Reading the interface of a minibinder against a DUF192 protein

A tryptophan on one strand of the target meets the binder in two ways, offering its backbone for hydrogen bonds and a large aromatic ring for packing. The target is a DUF192 domain-containing protein from Pseudomonadota, and the binder is a helical miniprotein of 63 residues.

Target sequence: MKSLLASASLAILVMSYLPAASADMLVCDLHFSNGQSLKSVPVATTLPQMEKGLSQRKDIGPGMLFAWPQAELRTFWMRDTWVPLSIGFFDEAGKLFKIEDMQPNSDTHHESGLPARYALELAAGQYPIVGLRPGDFLSVGECKK

Starting binder: QDSEEALELLKRMLRMRSKPPDEVKRILKENFSKFSEEQREQIKELMKEYGSDHMKKFWESLQ

Predicted structure:
Amino acid sequence: MKSLLASASLAILVMSYLPAASADMLVCDLHFSNGQSLKSVPVATTLPQMEKGLSQRKDIGPGMLFAWPQAELRTFWMRDTWVPLSIGFFDEAGKLFKIEDMQPNSDTHHESGLPARYALELAAGQYPIVGLRPGDFLSVGECKK
Amino acid sequence: QDSEEALELLKRMLRMRSKPPDEVKRILKENFSKFSEEQREQIKELMKEYGSDHMKKFWESLQ
Repeated sequence: MKSLLASASLAILVMSYLPAASADMLVCDLHFSNGQSLKSVPVATTLPQMEKGLSQRKDIGPGMLFAWPQAELRTFWMRDTWVPLSIGFFDEAGKLFKIEDMQPNSDTHHESGLPARYALELAAGQYPIVGLRPGDFLSVGECKK
Repeated sequence: QDSEEALELLKRMLRMRSKPPDEVKRILKENFSKFSEEQREQIKELMKEYGSDHMKKFWESLQ
């Protein structure tokens, strides 16, 4: 009797108090064909995570990877995103094919133009610091919840 | 499942930072004949406020 009550109560309390999206976001290491890595990058994989992205933040941490099951055309804008970002679009094989700078709070649509399986948002100016250029490949490494 | 659910999904997707253009186009195409005149007017306003040029052109091509 005690163990059943404890299990049910704990499960209910956990579900009632946890923020759904942020508690479940994957964090992965990203490896690139240029020999560089980005550690502990949040990975948006669900609709609510992708809706929020890096919006309404002054500190975007290591950036964010958007990951889909398959490559499709992608469109981003910066409405309610307060930090200037650069976005890189990667195809089905993980090949970087496009980098764009994005201005904060802009309604300008940034389109992949080709099917993208991944999009990586970094702080503006960070792509050249990491040495990432079109033609480089992404490999998603170890992930944890 | 119906045109009202399709409209609510469009409203959500078009407001996203990371909009899914192929999914938006699929929903528009699959539900085009089912949208009422009032719903089509709402879609027109959504496209004006939130749509990319690609999405607007696609919606116009269905008319």

Every judgment of binding here rests on scoring predicted structures, so neither structures nor outcomes are measured.

The tryptophan is target Trp77. The binder loop from Met16 to Lys19 runs along its strand, while the binder's third helix meets target Arg79 and His109. Each variant is made from, and compared with, the best design so far, called the parent sequence.

D22E lengthens binder Asp22, which sits in the second helix near the like charge of target Glu72. On assessment, the binder is predicted to outperform the parent sequence, and the mutation is kept. Glu22 only brushes target Glu72 and Leu73. Its extra methylene may let the two carboxylates avoid each other.

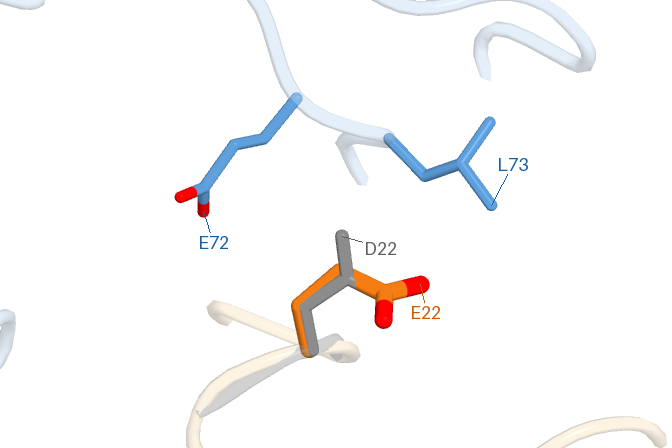
D22E beside target Glu72 and Leu73, with the old side chain gray, the new one orange and target residues blue. Throughout, dashed lines are the polar contacts of just the one model drawn; the text goes by what most predictions agree on, which may be fewer bonds.

S18A removes the hydroxyl from binder Ser18, a loop residue resting on target Phe66 and Phe76. Against the target, the variant is predicted to perform on par with the parent sequence, which stays. Alanine touches both rings too, so the hydroxyl appears dispensable.

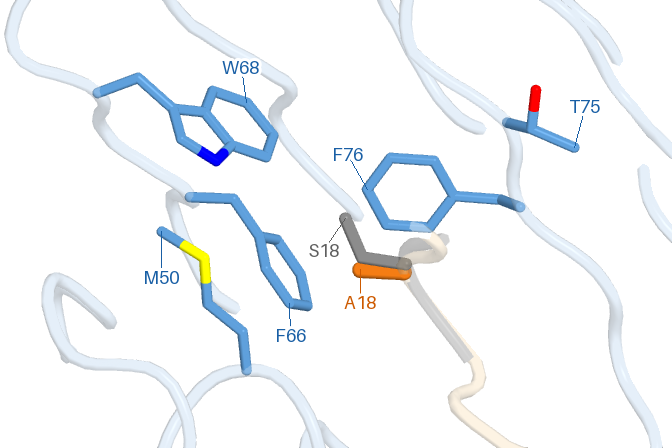
S18A among target Met50, Phe66, Trp68 and Phe76.

M13F/S18A pairs that mutation with one at binder Met13, a first-helix residue with no steady target contact. Scoring suggests better predicted binding, and both are carried forward. Phe13 reaches target Leu47, while Ala18 keeps its aromatic neighbors. Since S18A alone is neutral, the new hydrophobic contact is the likelier source of the gain.

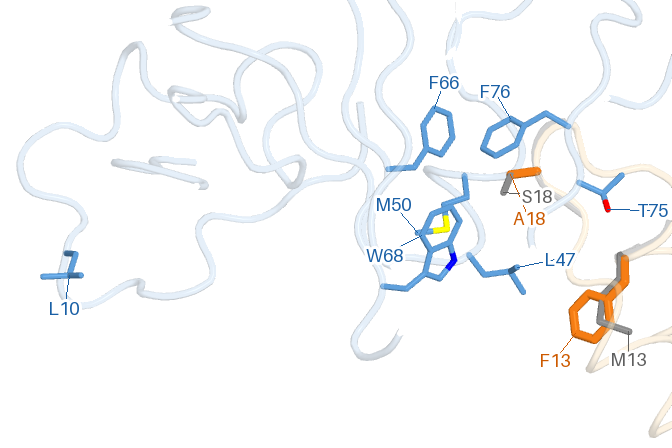
M13F/S18A with target Leu47, Phe66 and Phe76.

R12F replaces binder Arg12, which lies against target Leu47 and forms a salt bridge with Glu51. All told, the variant is expected to bind no differently, and it is not adopted. Phe12 packs against both residues, though binder Arg17 loses its packing on target Thr81. The ring's bulk may compensate for the missing salt bridge.

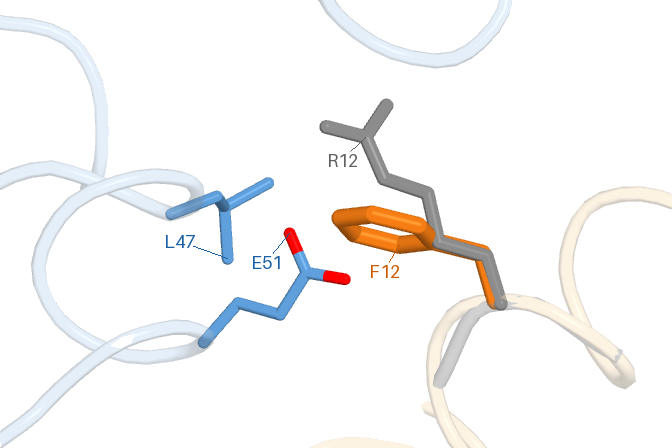
R12F beside target Leu47 and Glu51.

E22R reverses the charge of binder Glu22, which grazes target Glu72 and Leu73. The variant shows poorer predicted binding and is dropped. Arg22 makes a salt bridge with Glu72, but contacts shift elsewhere: binder Arg12 and Met16 leave target Leu47, and binder Pro21 leaves target Leu73. The new ion pair may come at the cost of the wider fit.

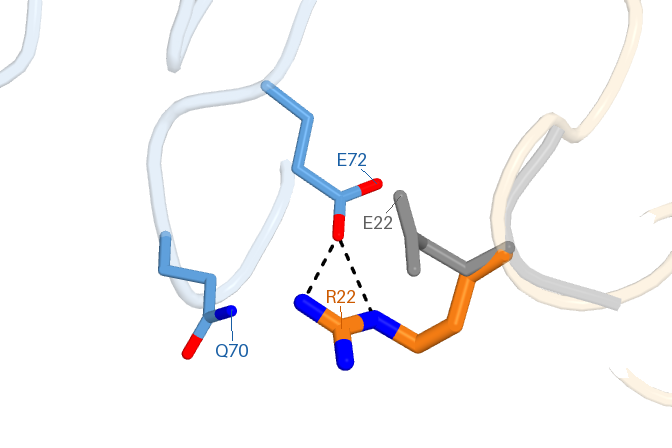
E22R near target Gln70 and Glu72.

K19S/P21M alters two binder residues. Lys19 pairs its backbone with target Thr75 and lies against Thr75, Trp77 and His109, while Pro21, in the second helix, covers target Leu73, Arg74 and Thr75. Once assessed, this binder is predicted to underperform the parent sequence. Met21 retains proline's partners, whereas Ser19 keeps only the backbone bond. Lost packing is a plausible cause, but the two mutations cannot be separated here.

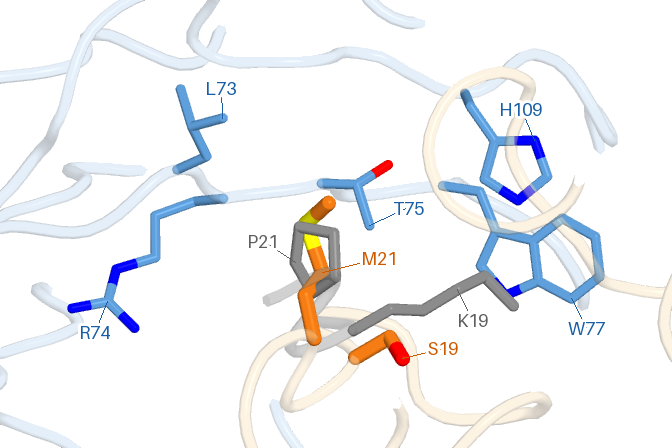
K19S/P21M with target Leu73, Arg74, Thr75, Trp77 and His109.

E49K changes binder Glu49, in the third helix, which holds target Arg79 through a salt bridge and a backbone hydrogen bond. Against the target, the modelled variant performs far worse than the parent sequence. Lys49 finds no lasting contact, probably because arginine repels it, and new salt bridges elsewhere do not make up the loss.

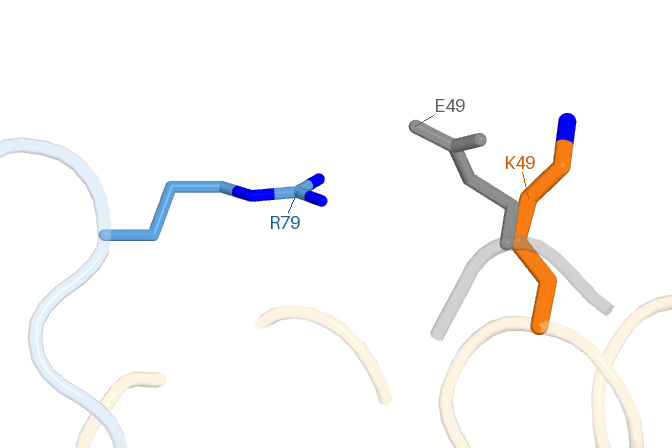
E49K with target Arg79.

R17N shortens binder Arg17, the loop residue that hydrogen-bonds to target Thr81 and the Trp77 backbone, touches Ser55 and forms a salt bridge with Glu121. Scoring suggests much poorer predicted binding. The binder cannot be placed reliably, so its new contacts are unknown. Asparagine presumably lacks the reach and charge for this polar network.

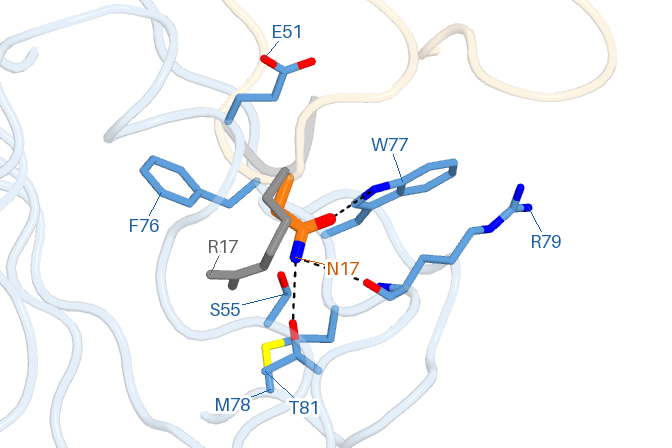
R17N among target Ser55, Trp77 and Thr81.

S52Q enlarges binder Ser52, which touches target His109 from the loop after the third helix. All told, the variant is predicted to bind far more weakly. Gln52 hydrogen-bonds to target Thr75 instead, and the binder's packing on target Leu47 and Leu73 is disturbed. The longer side chain may shift the whole binder.

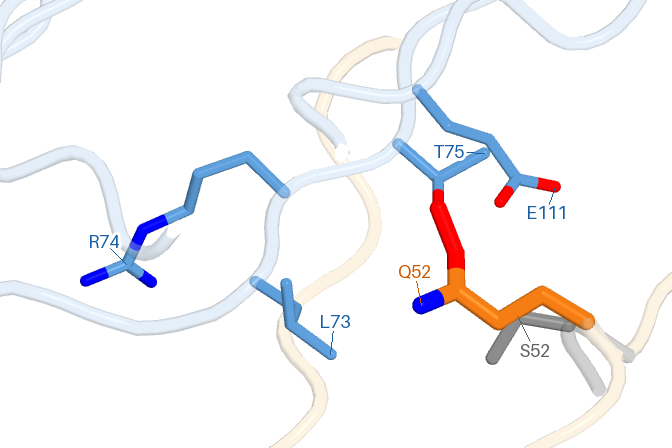
S52Q near target Leu73, Arg74, Thr75 and Glu111.

K19M puts an uncharged chain of similar length in place of binder Lys19, which lies across target Thr75, Trp77 and His109. The variant shows much poorer computed binding. Like serine before it, methionine keeps the backbone bond and loses the packing. Length alone seems insufficient, and lysine's charged tip may help seat the chain.

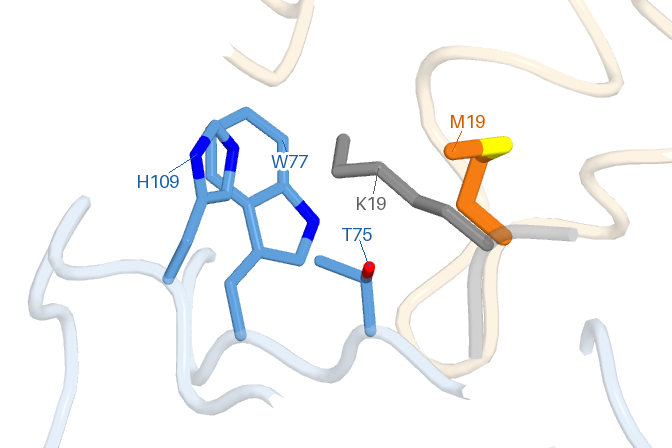
K19M with target Thr75, Trp77 and His109.

R17E/E49R reverses the two binder charges that pair with target Glu121 and Arg79, respectively. In the computed assessment, the binder falls far below the parent sequence, and no trustworthy pose emerges. The swap preserves the binder's net charge, but each new residue would probably face a like charge on the target.

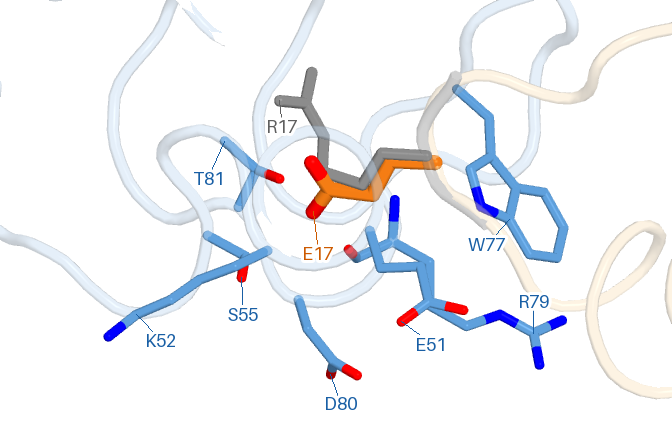
R17E, from R17E/E49R, laid onto the parent pose near target Glu51, Trp77 and Thr81.

M16L/G51T changes two binder loops. Met16 nestles against target Leu47, Met50 and Glu51 and makes a backbone hydrogen bond to Trp77, while Gly51 just reaches target His109. Against the target, the variant is predicted to perform far worse, and its placement is uncertain. Either branched side chain might fit poorly, so neither can take the blame alone.

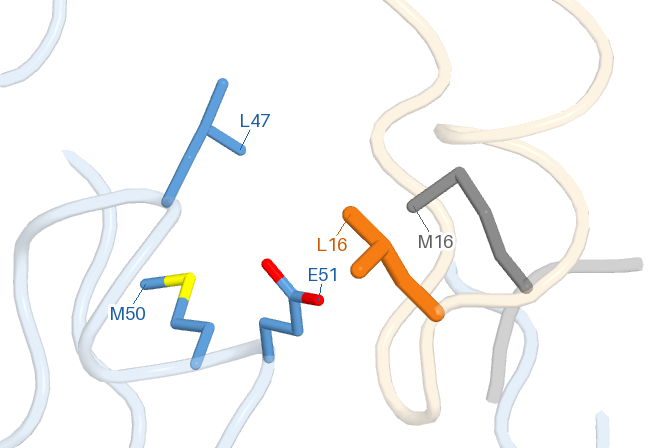
M16L, from M16L/G51T, with target Leu47, Met50 and Glu51.

E49D keeps the charge of binder Glu49, the partner of target Arg79, on a shorter chain. Scoring points to poorer predicted binding, so glutamate stays. Asp49 retains the backbone hydrogen bond but loses the salt bridge, which suggests that reach matters as well as charge.

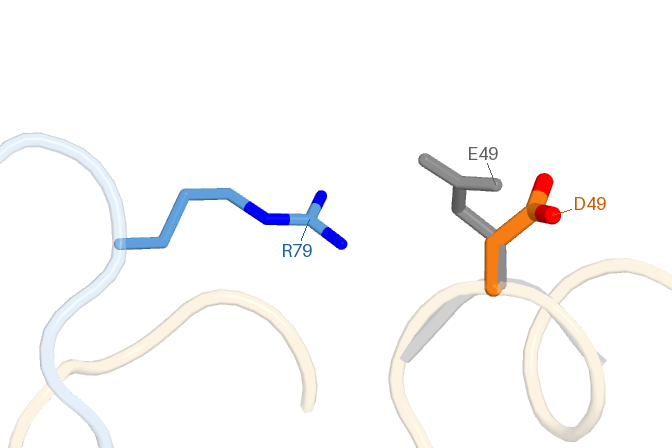
E49D with target Arg79.

R17K exchanges the guanidinium of binder Arg17 for an amine, at the position bonded to target Trp77, Thr81 and Glu121. All told, the variant is expected to bind more strongly, and it becomes the parent sequence. Lys17 keeps those bonds and adds a backbone hydrogen bond with target Glu51, while binder Ala18 gains packing and a backbone bond with target Met50. The slimmer cation may let the loop settle closer to the target helix.

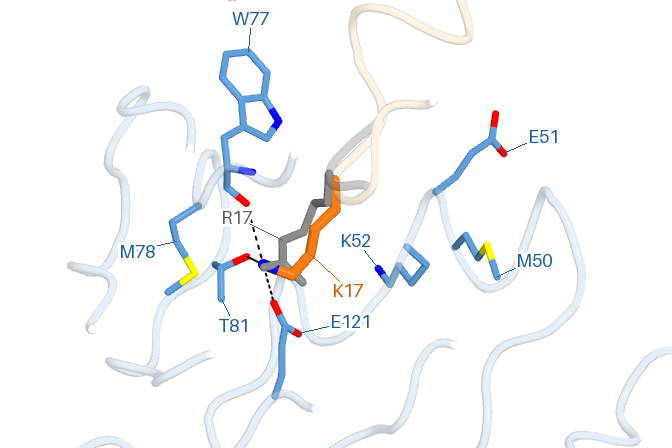
R17K among target Met50, Glu51, Trp77, Thr81 and Glu121.

P21F places an aromatic ring where binder Pro21 meets target Leu73, Arg74 and Thr75. The variant shows far poorer predicted binding. Phe21 makes no stable contact, and the loop's new bonds to target Met50 and Glu51 disappear. Proline's compact, rigid ring probably suits this surface and helps position the preceding loop.

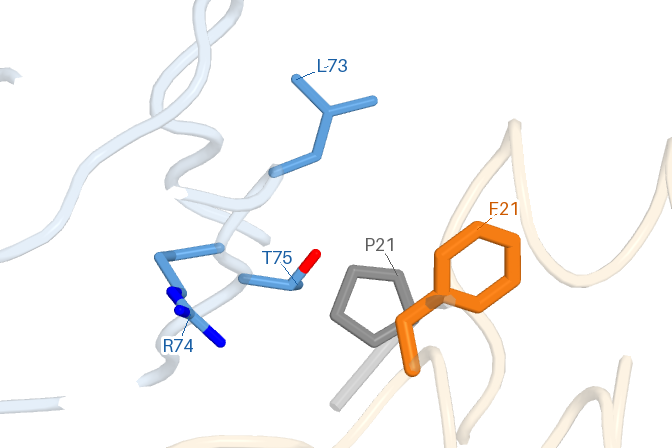
P21F with target Leu73, Arg74 and Thr75.

K17M removes the charge from binder Lys17, which pairs with target Glu121 and hydrogen-bonds to Glu51, Trp77 and Thr81. When assessed, the binder is predicted to underperform the parent sequence by a wide margin, with no dependable pose. Together with the other substitutions here, this points to a need for a long, positively charged side chain.

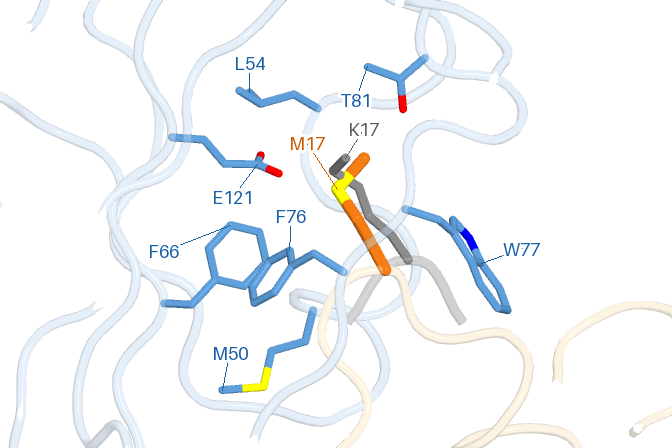
K17M among target Phe76, Trp77, Thr81 and Glu121.

R12S/F13I shrinks two residues in the binder's first helix, both touching target Leu47, with Arg12 also bridging to Glu51. Against the target, the modelled variant performs far worse. Ser12 scarcely reaches Glu51, Ile13 has no steady partner, and binder Ala18 loses its hold on target Met50. This face of the helix seems to need bulk, although each mutation's share is unknown.

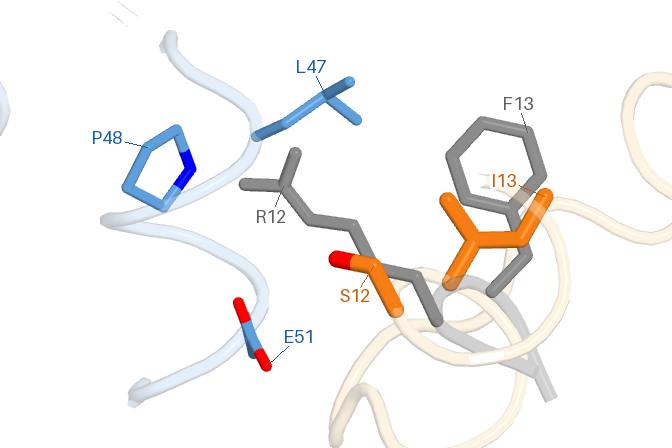
R12S/F13I near target Leu47, Pro48 and Glu51.

G51A adds a methyl group to binder Gly51, at the edge of target His109. Scoring suggests better predicted binding, and the mutation is kept. Ala51 still only grazes His109, and binder Lys19 loses a hydrogen bond to it, so the contacts do not explain the gain. Alanine may simply stiffen the loop.

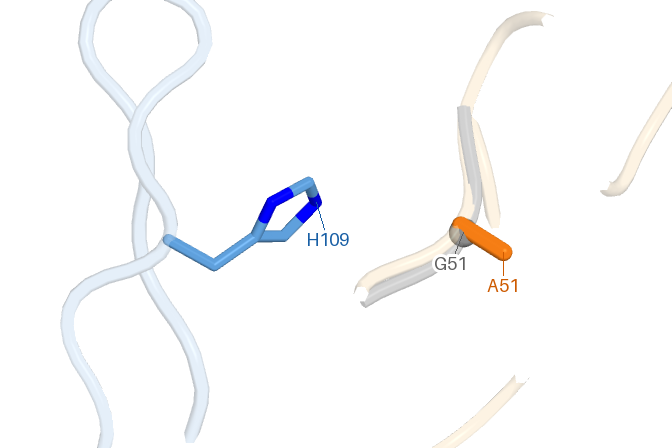
G51A beside target His109.

The best design overall carries M13F/R17K/S18A/D22E/G51A. It is predicted to bind far better than the starting binder, and its interface is modelled with confidence.

Final binder: QDSEEALELLKRFLRMKAKPPEEVKRILKENFSKFSEEQREQIKELMKEYASDHMKKFWESLQ

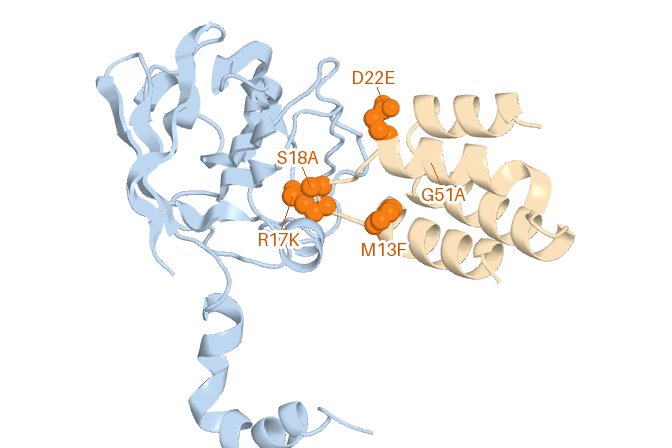
The final complex, with the target pale blue, the binder pale orange and the changed side chains as orange spheres.

The predictions favor a binder whose loop at positions 16 to 19 hydrogen-bonds both to the target strand at Thr75 and Trp77 and to the target helix at Met50 and Glu51. Binder position 17 calls for a long cation facing target Glu121, with lysine preferred to arginine. Around it, the favored loop keeps Met16, a small residue at 18 against the target's phenylalanines, and lysine at 19.

On the flanks, the models prefer bulky binder residues at 12 and 13 over target Leu47, proline at 21 and glutamate at 22. They also want glutamate at binder position 49 to reach target Arg79, alanine at 51 and serine at 52. Binder Tyr50 lies on target Trp77 and Arg79, and binder His54 bonds to target Glu111, though no variant tests either. The changes to avoid are removing the charge at binder positions 17 or 19, reversing it at 22 or 49, shortening the acid at 49, and placing phenylalanine at 21 or glutamine at 52.